Q: The target is a bacterial glutaminase.

Target sequence: MNATGLPFNSVMAVELNSERTMNPMVNAGAIATTSLAPGDTAEAKWRFIQEGLARFAGRTLELDSEIYESEAATNLRNRGIAKLLEGYGCMYFDALQATDVYTKQCSLKLNACDLAVMGATLADGGVNPLTKERVVSGEVAKRVLATLATAGLYERSGDWLFEVGLPGKSGVGGGIVTVSPGKGGLGVFSPPLDEAGDSVRGQRVTKYLSERLGLNLFASQPE

Starting binder sequence: GRRRARVMLVLEDGDIELIPLEDDEDDEEVEELKEILEELKEDEEILELLKDGVEVVFFSFRRN

The two are predicted to dock like this:
């Protein structure tokens, strides 16, 4: 599963004025946020999401059918989460259909370059620096960055901000996007050779580069 | 404000490459990235982290 669905859910949460009580960076919040996507059908919601992600990446994105079918066949936990959310009045579309749309979002083919360009779009106030097109407003981009900084690695977000000093989002499958506001985007992909090891190396690379490229937001110099 | 030059740093398979997306070789931030890139090519810690298909891209643009 690649990392792209989770960053776009924070864009949707901000644009669609979702309640902050549901963290869009975890599966439950991401599924609920997906149910808010424009469209009266699952297909319309999927098209909205796929097109939005394509604008962030600056290219057309294709579904990885093998990953999608594997994830759809094994996503019982996410379907259970969606049904619980439905029971609590936190779903805005059919729970199982919203889960399927979320599964498709998480199954888009992306590489580290795509993640970097998406991060750079947020770093440039919502303008994609490859295409020069505005994808989201500067206000949305600003709020998304704040959400990533405080919740992008959930329970580890504080440690991440302490060590890396940048808004970031990790996902299952070894993808990490990190944003250096005003400077650029950093995308990492670590193939699934060892699921535990992949995550650790991606995070270490990100920490190292934040230091070496001087990107840490909290690194100040007296004037 | 500085001009916005667009650059990609690509790090994969134990190799590190800088790809300018604009023809602006006098850009101060691009020159700084080139210097850092040369140091990274000699850094065994980062080269080890990049092994086995780890792929990293930094899309940089400088401030106007």
């Amino acid at each position: 599963m690649n990392a792209t669905g989770l960053p776009f859910n924070s864009v949707m949460a901000v644009e669609l004025n979702s309640e902050r009580t549901m963290n869009p960076m975890v599966n439950a919040g991401a599924i609920a946020t997906t149910s808010l996507a424009p469209g009266d059908t699952a297909e319309a919601k999927w098209r909205f999401i796929q097109e939005g992600l394509a604008r962030f990446a600056g290219r057309t994105l294709e579904l990885d059918s093998e990953i999608y079918e594997s994830e759809a066949a094994t996503n019982l936990r996410n379907r259970g989460i969606a049904k619980l959310l439905e029971g609590y009045g936190c779903m805005y579309f059919d729970a199982l259909q919203a889960t399927d749309v979320y599964t498709k979002q998480c199954s888009l083919k992306l590489n580290a370059c795509d993640l970097a360009v998406m991060g750079a779009t947020l770093a440039d106030g919502g303008v994609n620096p490859l295409t020069k097109e505005r994808v989201v407003s500067g206000e949305v981009a600003k709020r998304v960055l704040a959400t990533l900084a405080t919740a992008g690695l959930y329970e580890r977000s504080g440690d991440w901000l302490f060590e890396v000093g940048l808004p970031g989002k990790s996902g299952v499958g070894g993808g990490i996007v990190t944003v250096s506001p005003g400077k650029g985007g950093l995308g990492v992909f670590s193939p699934p050779l060892d699921e535990a090891g992949d995550s650790v190396r991606g995070q270490r690379v990100t920490k190292y580069l934040s230091e070496r490229l001087g990107l840490n937001l909290f690194a100040s110099q007296p004037e | 404000g500085r001009r916005r030059a667009r650059v990609m740093l690509v790090l994969e398979d134990g190799d590190i490459e800088l790809i300018p997306l604009e023809d602006d070789e006098d850009d101060e931030e691009v020159e700084e990235l080139k210097e850092i890139l040369e140091e990274l090519k000699e850094d065994e810690e980062i080269l080890e982290l990049l092994k086995d298909g780890v792929e990293v891209v930094f899309f940089s643009f400088r401030r106007n």

A: All structures and binding effects here are predicted by computation, not measured in a laboratory.

Q: What does the binder edit D43A do?

A: It is predicted to weaken binding. The binder's loop residue D43 hydrogen-bonds to the target's Y208 and rests against it, whereas alanine only grazes it. The lost bond is a likely cause, though binder I46 and K51 also lose contacts. The starting sequence remains the best design so far.

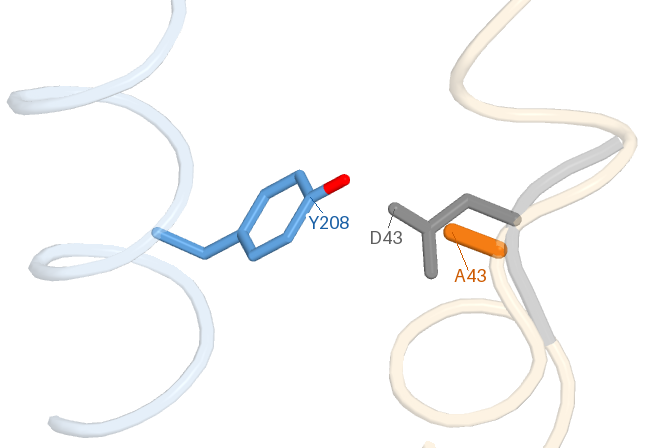
D43A beside target Y208, with the old side chain gray, the new one orange and target residues blue. Dashes in these pictures mark polar contacts in a single prediction; the description keeps to bonds found in a majority of the models.

Q: What about G53Y, in a later loop?

A: Predicted affinity falls, so glycine stays. Both residues merely brush the target around F189 and P191, so the ring adds little. Perhaps the loop needs glycine's flexibility, as the backbone bond to target R201 shifts from binder K51 to E48 and L49.

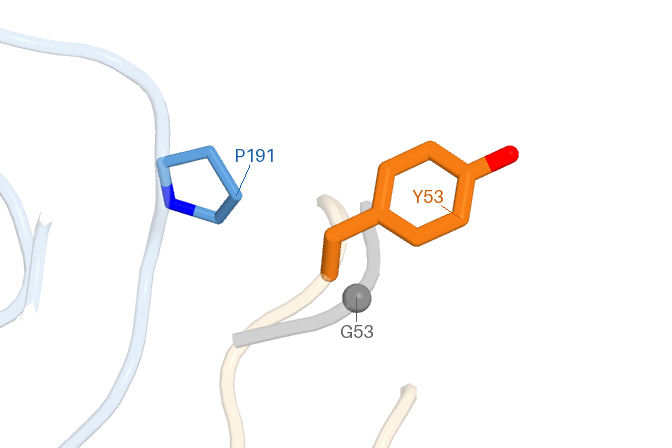
G53Y near target P191.

Q: And V54S, next door?

A: This is predicted to be deleterious and is not kept. Valine lies against the target's S190 and R201. Serine gains a hydrogen bond to S190 but loses R201, suggesting that nonpolar packing is worth more here.

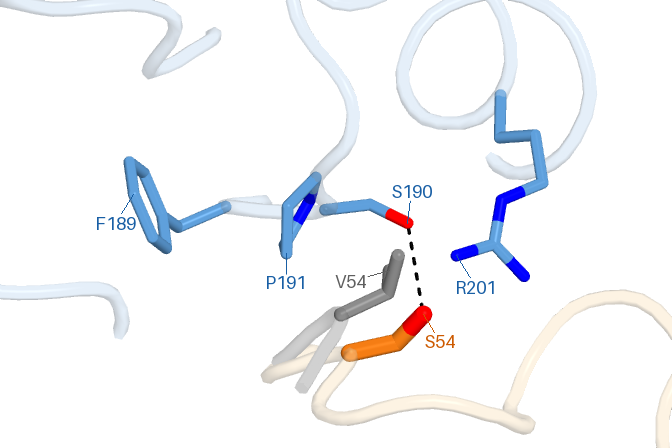
V54S with target F189, S190, P191 and R201.

Q: How does R6L fare?

A: It is predicted to be neutral, and arginine stays. This loop arginine bonds to the backbone of target P129 but sits near the like-charged K132. Leucine makes no lasting contact, so losing the bond and relieving the repulsion may cancel out.

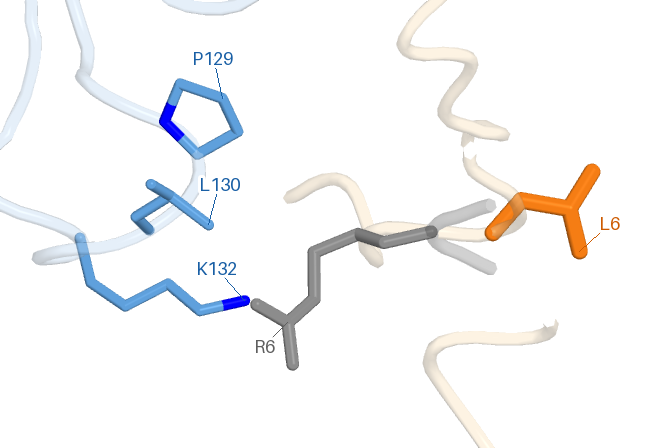
R6L with target P129, L130 and K132.

Q: What happens with D43I?

A: It is predicted to destabilize the complex and is dropped. Isoleucine still leans on target Y208 but, like alanine, cannot hydrogen-bond to it, and nearby binder residues again lose contacts. Together, the two mutants suggest that this position needs its polar group.

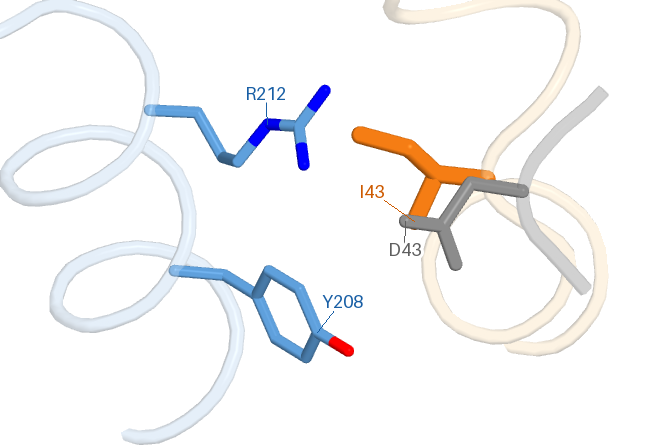
D43I with target Y208 and R212.

Q: What does L40E+F58Y+R63Q do?

A: Predicted affinity falls sharply, and none of the edits is kept. In the first helix, position 40 trades packing on target Y208 for a salt bridge with R212. On the binder's last strand, Y58 keeps phenylalanine's contacts but brings a hydroxyl to a leucine-rich patch of the target. Position 63 has no steady contact either way. Either added polar group could be costly, but their effects cannot be separated.

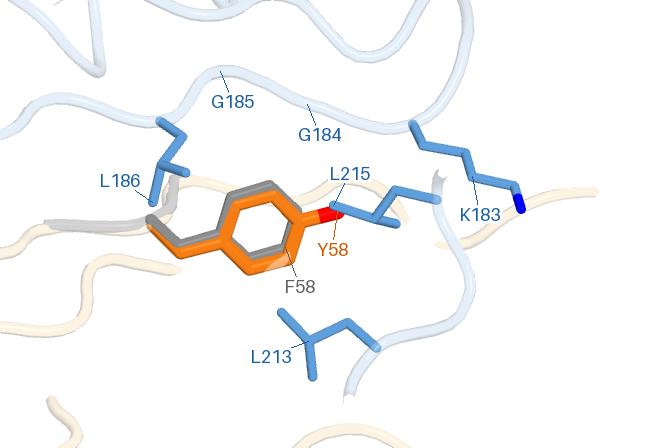
F58Y with target K183, G184, G185, L186, L213 and L215.

Q: And L11F+K51E+F59A?

A: The trio is predicted to weaken binding and is set aside. Binder F59 covers the target's A116, V117, A120, P129 and L130, while alanine keeps only A116 and the backbone bond to G185. Position 51 loses its backbone bond to target R201, and F11, on the first strand, newly reaches target L209. Uncovering the nonpolar patch is a plausible cause, though no mutant tests it alone.

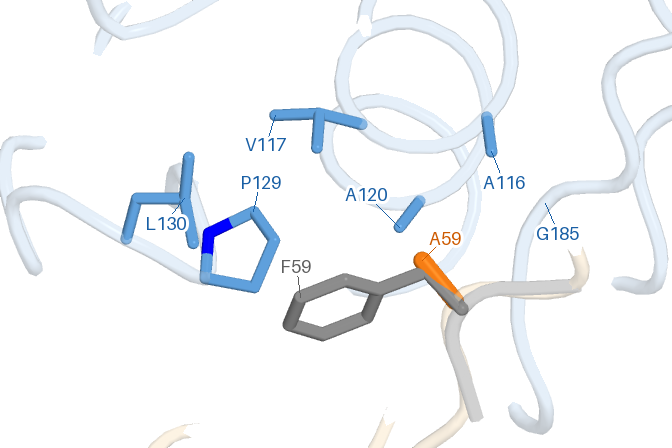
F59A with target A116, V117, A120, P129, L130 and G185.

Q: What about E32R, in the first helix?

A: It is predicted to strengthen binding, and this becomes the best design so far. Glutamate has no steady partner, whereas arginine hydrogen-bonds to the backbone of target L213. Its length and hydrogen-bond donors probably let it reach a carbonyl that glutamate cannot use.

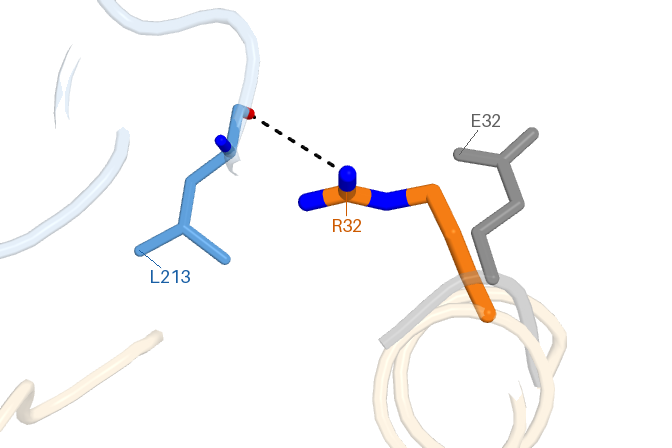
E32R beside target L213.

Q: With R32 in place, what does I46Y do?

A: Predicted affinity falls, so isoleucine stays. From the second helix it nestles against the target's V205 and Y208. Tyrosine exchanges V205 for L209, while binder D43 and E45 stop packing on Y208, suggesting that the ring crowds its neighbors.

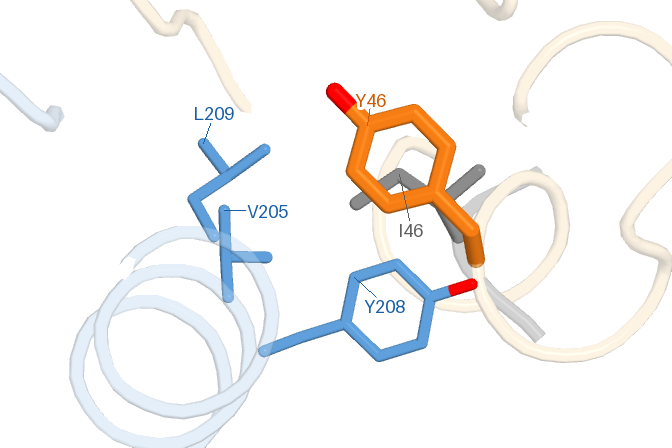
I46Y with target V205, Y208 and L209.

Q: And L49V, in the same helix?

A: It is predicted to destabilize the complex greatly and is discarded. Leucine lies on the target's R204 and V205. Valine keeps R204 and gains R201, including a backbone bond, but loses V205. Binder D43 also loses a salt bridge with target R212, and E45 leaves Y208. Valine's shorter reach and poorer fit in helices may both matter.

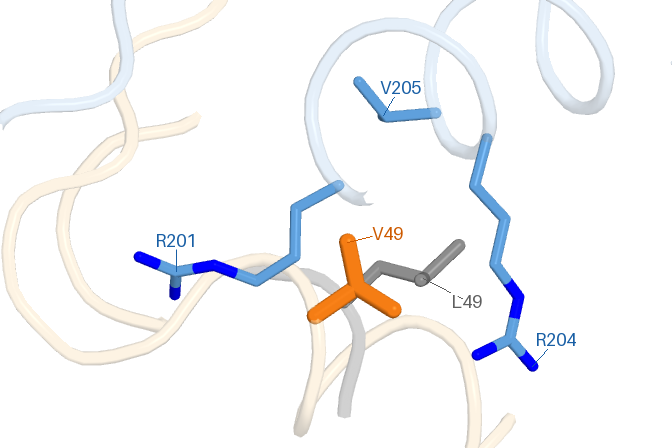
L49V with target R201, R204 and V205.

Q: How does M8Y+L49Q+V57K fare?

A: It is predicted to be strongly deleterious and is not kept. No reliable bound arrangement emerges, so the new contacts are unknown. Beforehand, binder M8 touches target C113, L49 touches R204 and V205, and V57 sits against A112, C113 and A116. Polar or charged groups may suit these close-packed sites poorly, but no single edit can be blamed.

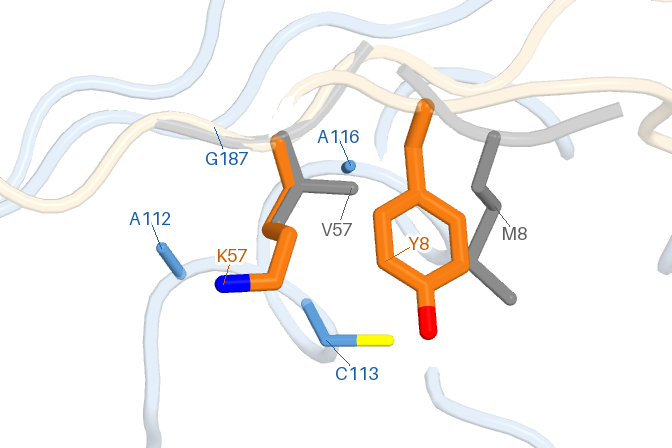
V57K and M8Y with target A112, C113, A116 and G187.

Q: What about E55R+V57T+R62Q?

A: Predicted affinity rises, and all three edits join the best design so far. On the last strand, R55 keeps the backbone pairing with target F189. Threonine, shaped much like valine, keeps the packing on target A112, C113 and A116 and the bond to G187. Q62 removes a positive charge near target K183. That relief may help, but the gain belongs to the group.

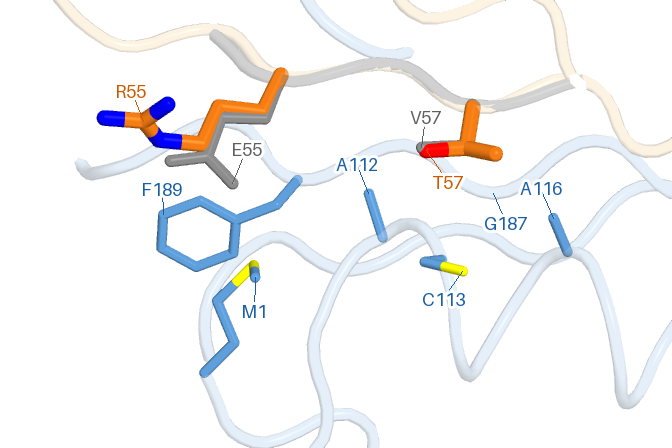
V57T and E55R with target M1, A112, C113, A116, G187 and F189.

Q: What does F61V do, just past that strand?

A: It is predicted to stabilize the complex and is carried into the best design so far. Valine keeps the target's D124 and P129 and the backbone bond to K183, but gives up packing on A120, A123 and G182 through G184. Binder R4 now packs on D124, and I46 on L209. The contacts do not clearly explain the gain, though the smaller residue may let the binder settle better.

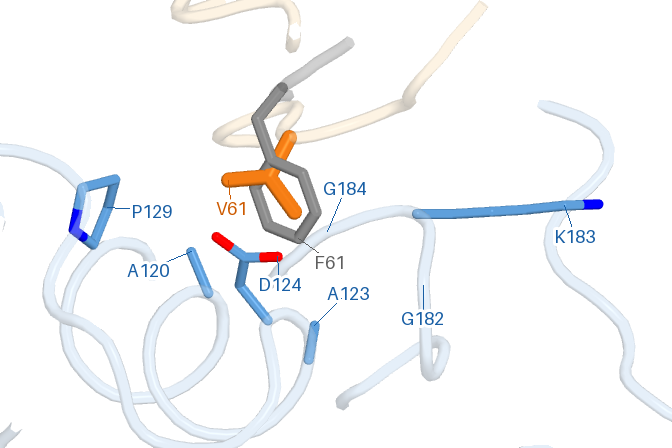
F61V with target A120, A123, D124, P129, G182, K183 and G184.

Q: And R6Y+M8Y+T57V?

A: These are predicted to weaken binding and are not adopted. Y6 lies on target P129 and K132 without arginine's hydrogen bond. Y8 packs on target C113 and V117, where methionine only skims C113, and V57 regains A112. Packing increases, so the contacts leave the result largely unexplained, especially as R6L loses the same bond with no predicted cost.

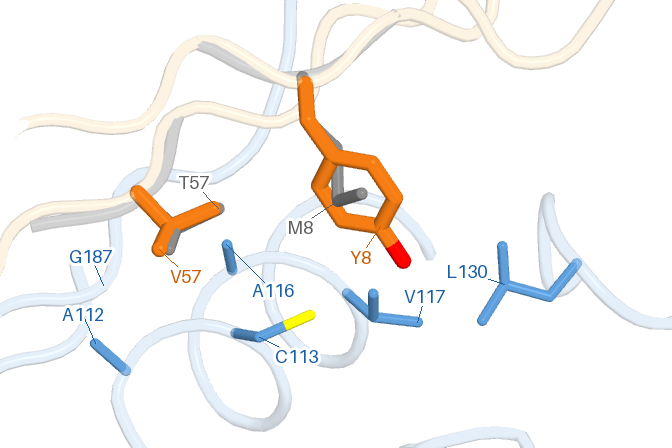
T57V and M8Y with target A112, C113, A116, V117, L130 and G187.

Q: What happens with R4Q+D52A+F58M?

A: Predicted affinity drops steeply, and the edits are dropped too. The binder's loops lose the salt bridges from R4 to target D124 and from D52 to target R201. Methionine keeps only L186 from the surface that F58 covers, leaving G184, G185, L213 and L215. Any of these losses could contribute.

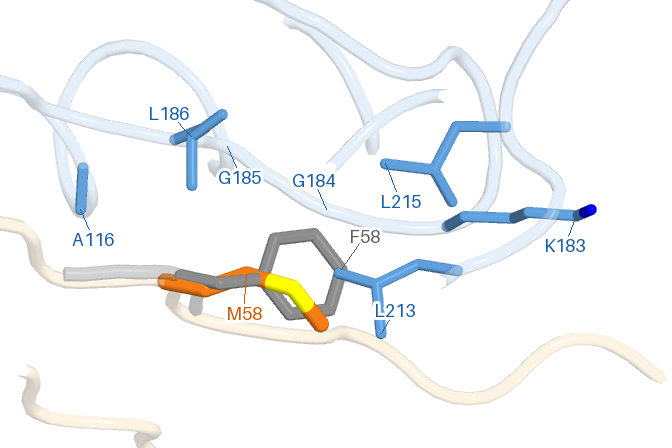
F58M with target A116, K183, G184, G185, L186, L213 and L215.

Q: And R63E, near the binder's end?

A: Predicted affinity is essentially unchanged, so arginine stays. Either residue only brushes target G182, which probably explains why reversing the charge matters so little.

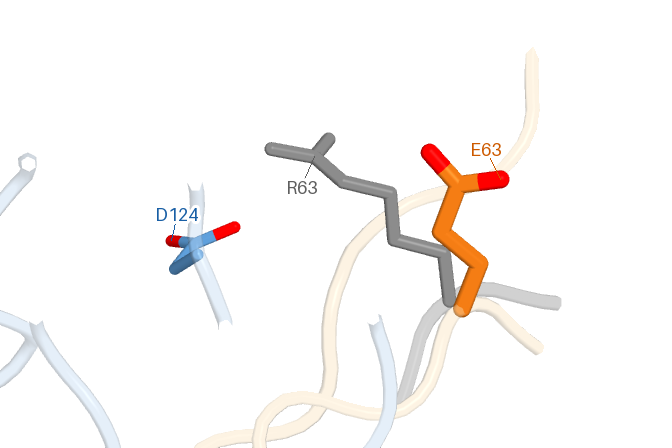
R63E with target D124.

Q: Which design is best overall?

A: The one carrying E32R+E55R+V57T+F61V+R62Q. It is predicted to bind far more strongly than the start, and its interface is modelled with confidence.

Final sequence: GRRRARVMLVLEDGDIELIPLEDDEDDEEVERLKEILEELKEDEEILELLKDGVRVTFFSVQRN

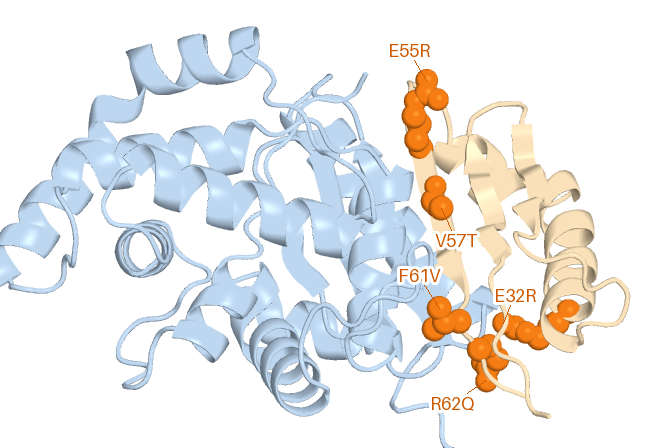
The whole final complex, with the target pale blue, the binder pale orange and side chains that differ from the start as orange spheres.

Q: What does this target want from a binder?

A: The predictions favor a strand whose backbone pairs with the target's K183, G185, G187 and F189. Along it, they favor nonpolar V54 and V56, a compact residue such as threonine at 57, and valine over phenylalanine at 61. Phenylalanines at 58 and 59 cover broad nonpolar patches and look worth keeping, though they are changed only alongside other edits.

Against the target helix running from R201 to L213, the predictions favor binder L40, I46 and L49 for packing, D43 for its hydrogen bond to Y208, and R32 for reaching the L213 backbone. Salt bridges from binder R4, E39 and D52 to target D124, R212 and R201 border the interface, while positions 6 and 63 appear more tolerant.

The predictions argue against nonpolar residues at 43, tyrosine at 46 or 53, valine at 49 and serine at 54, and, less certainly, against charges at the packed positions 40 and 57.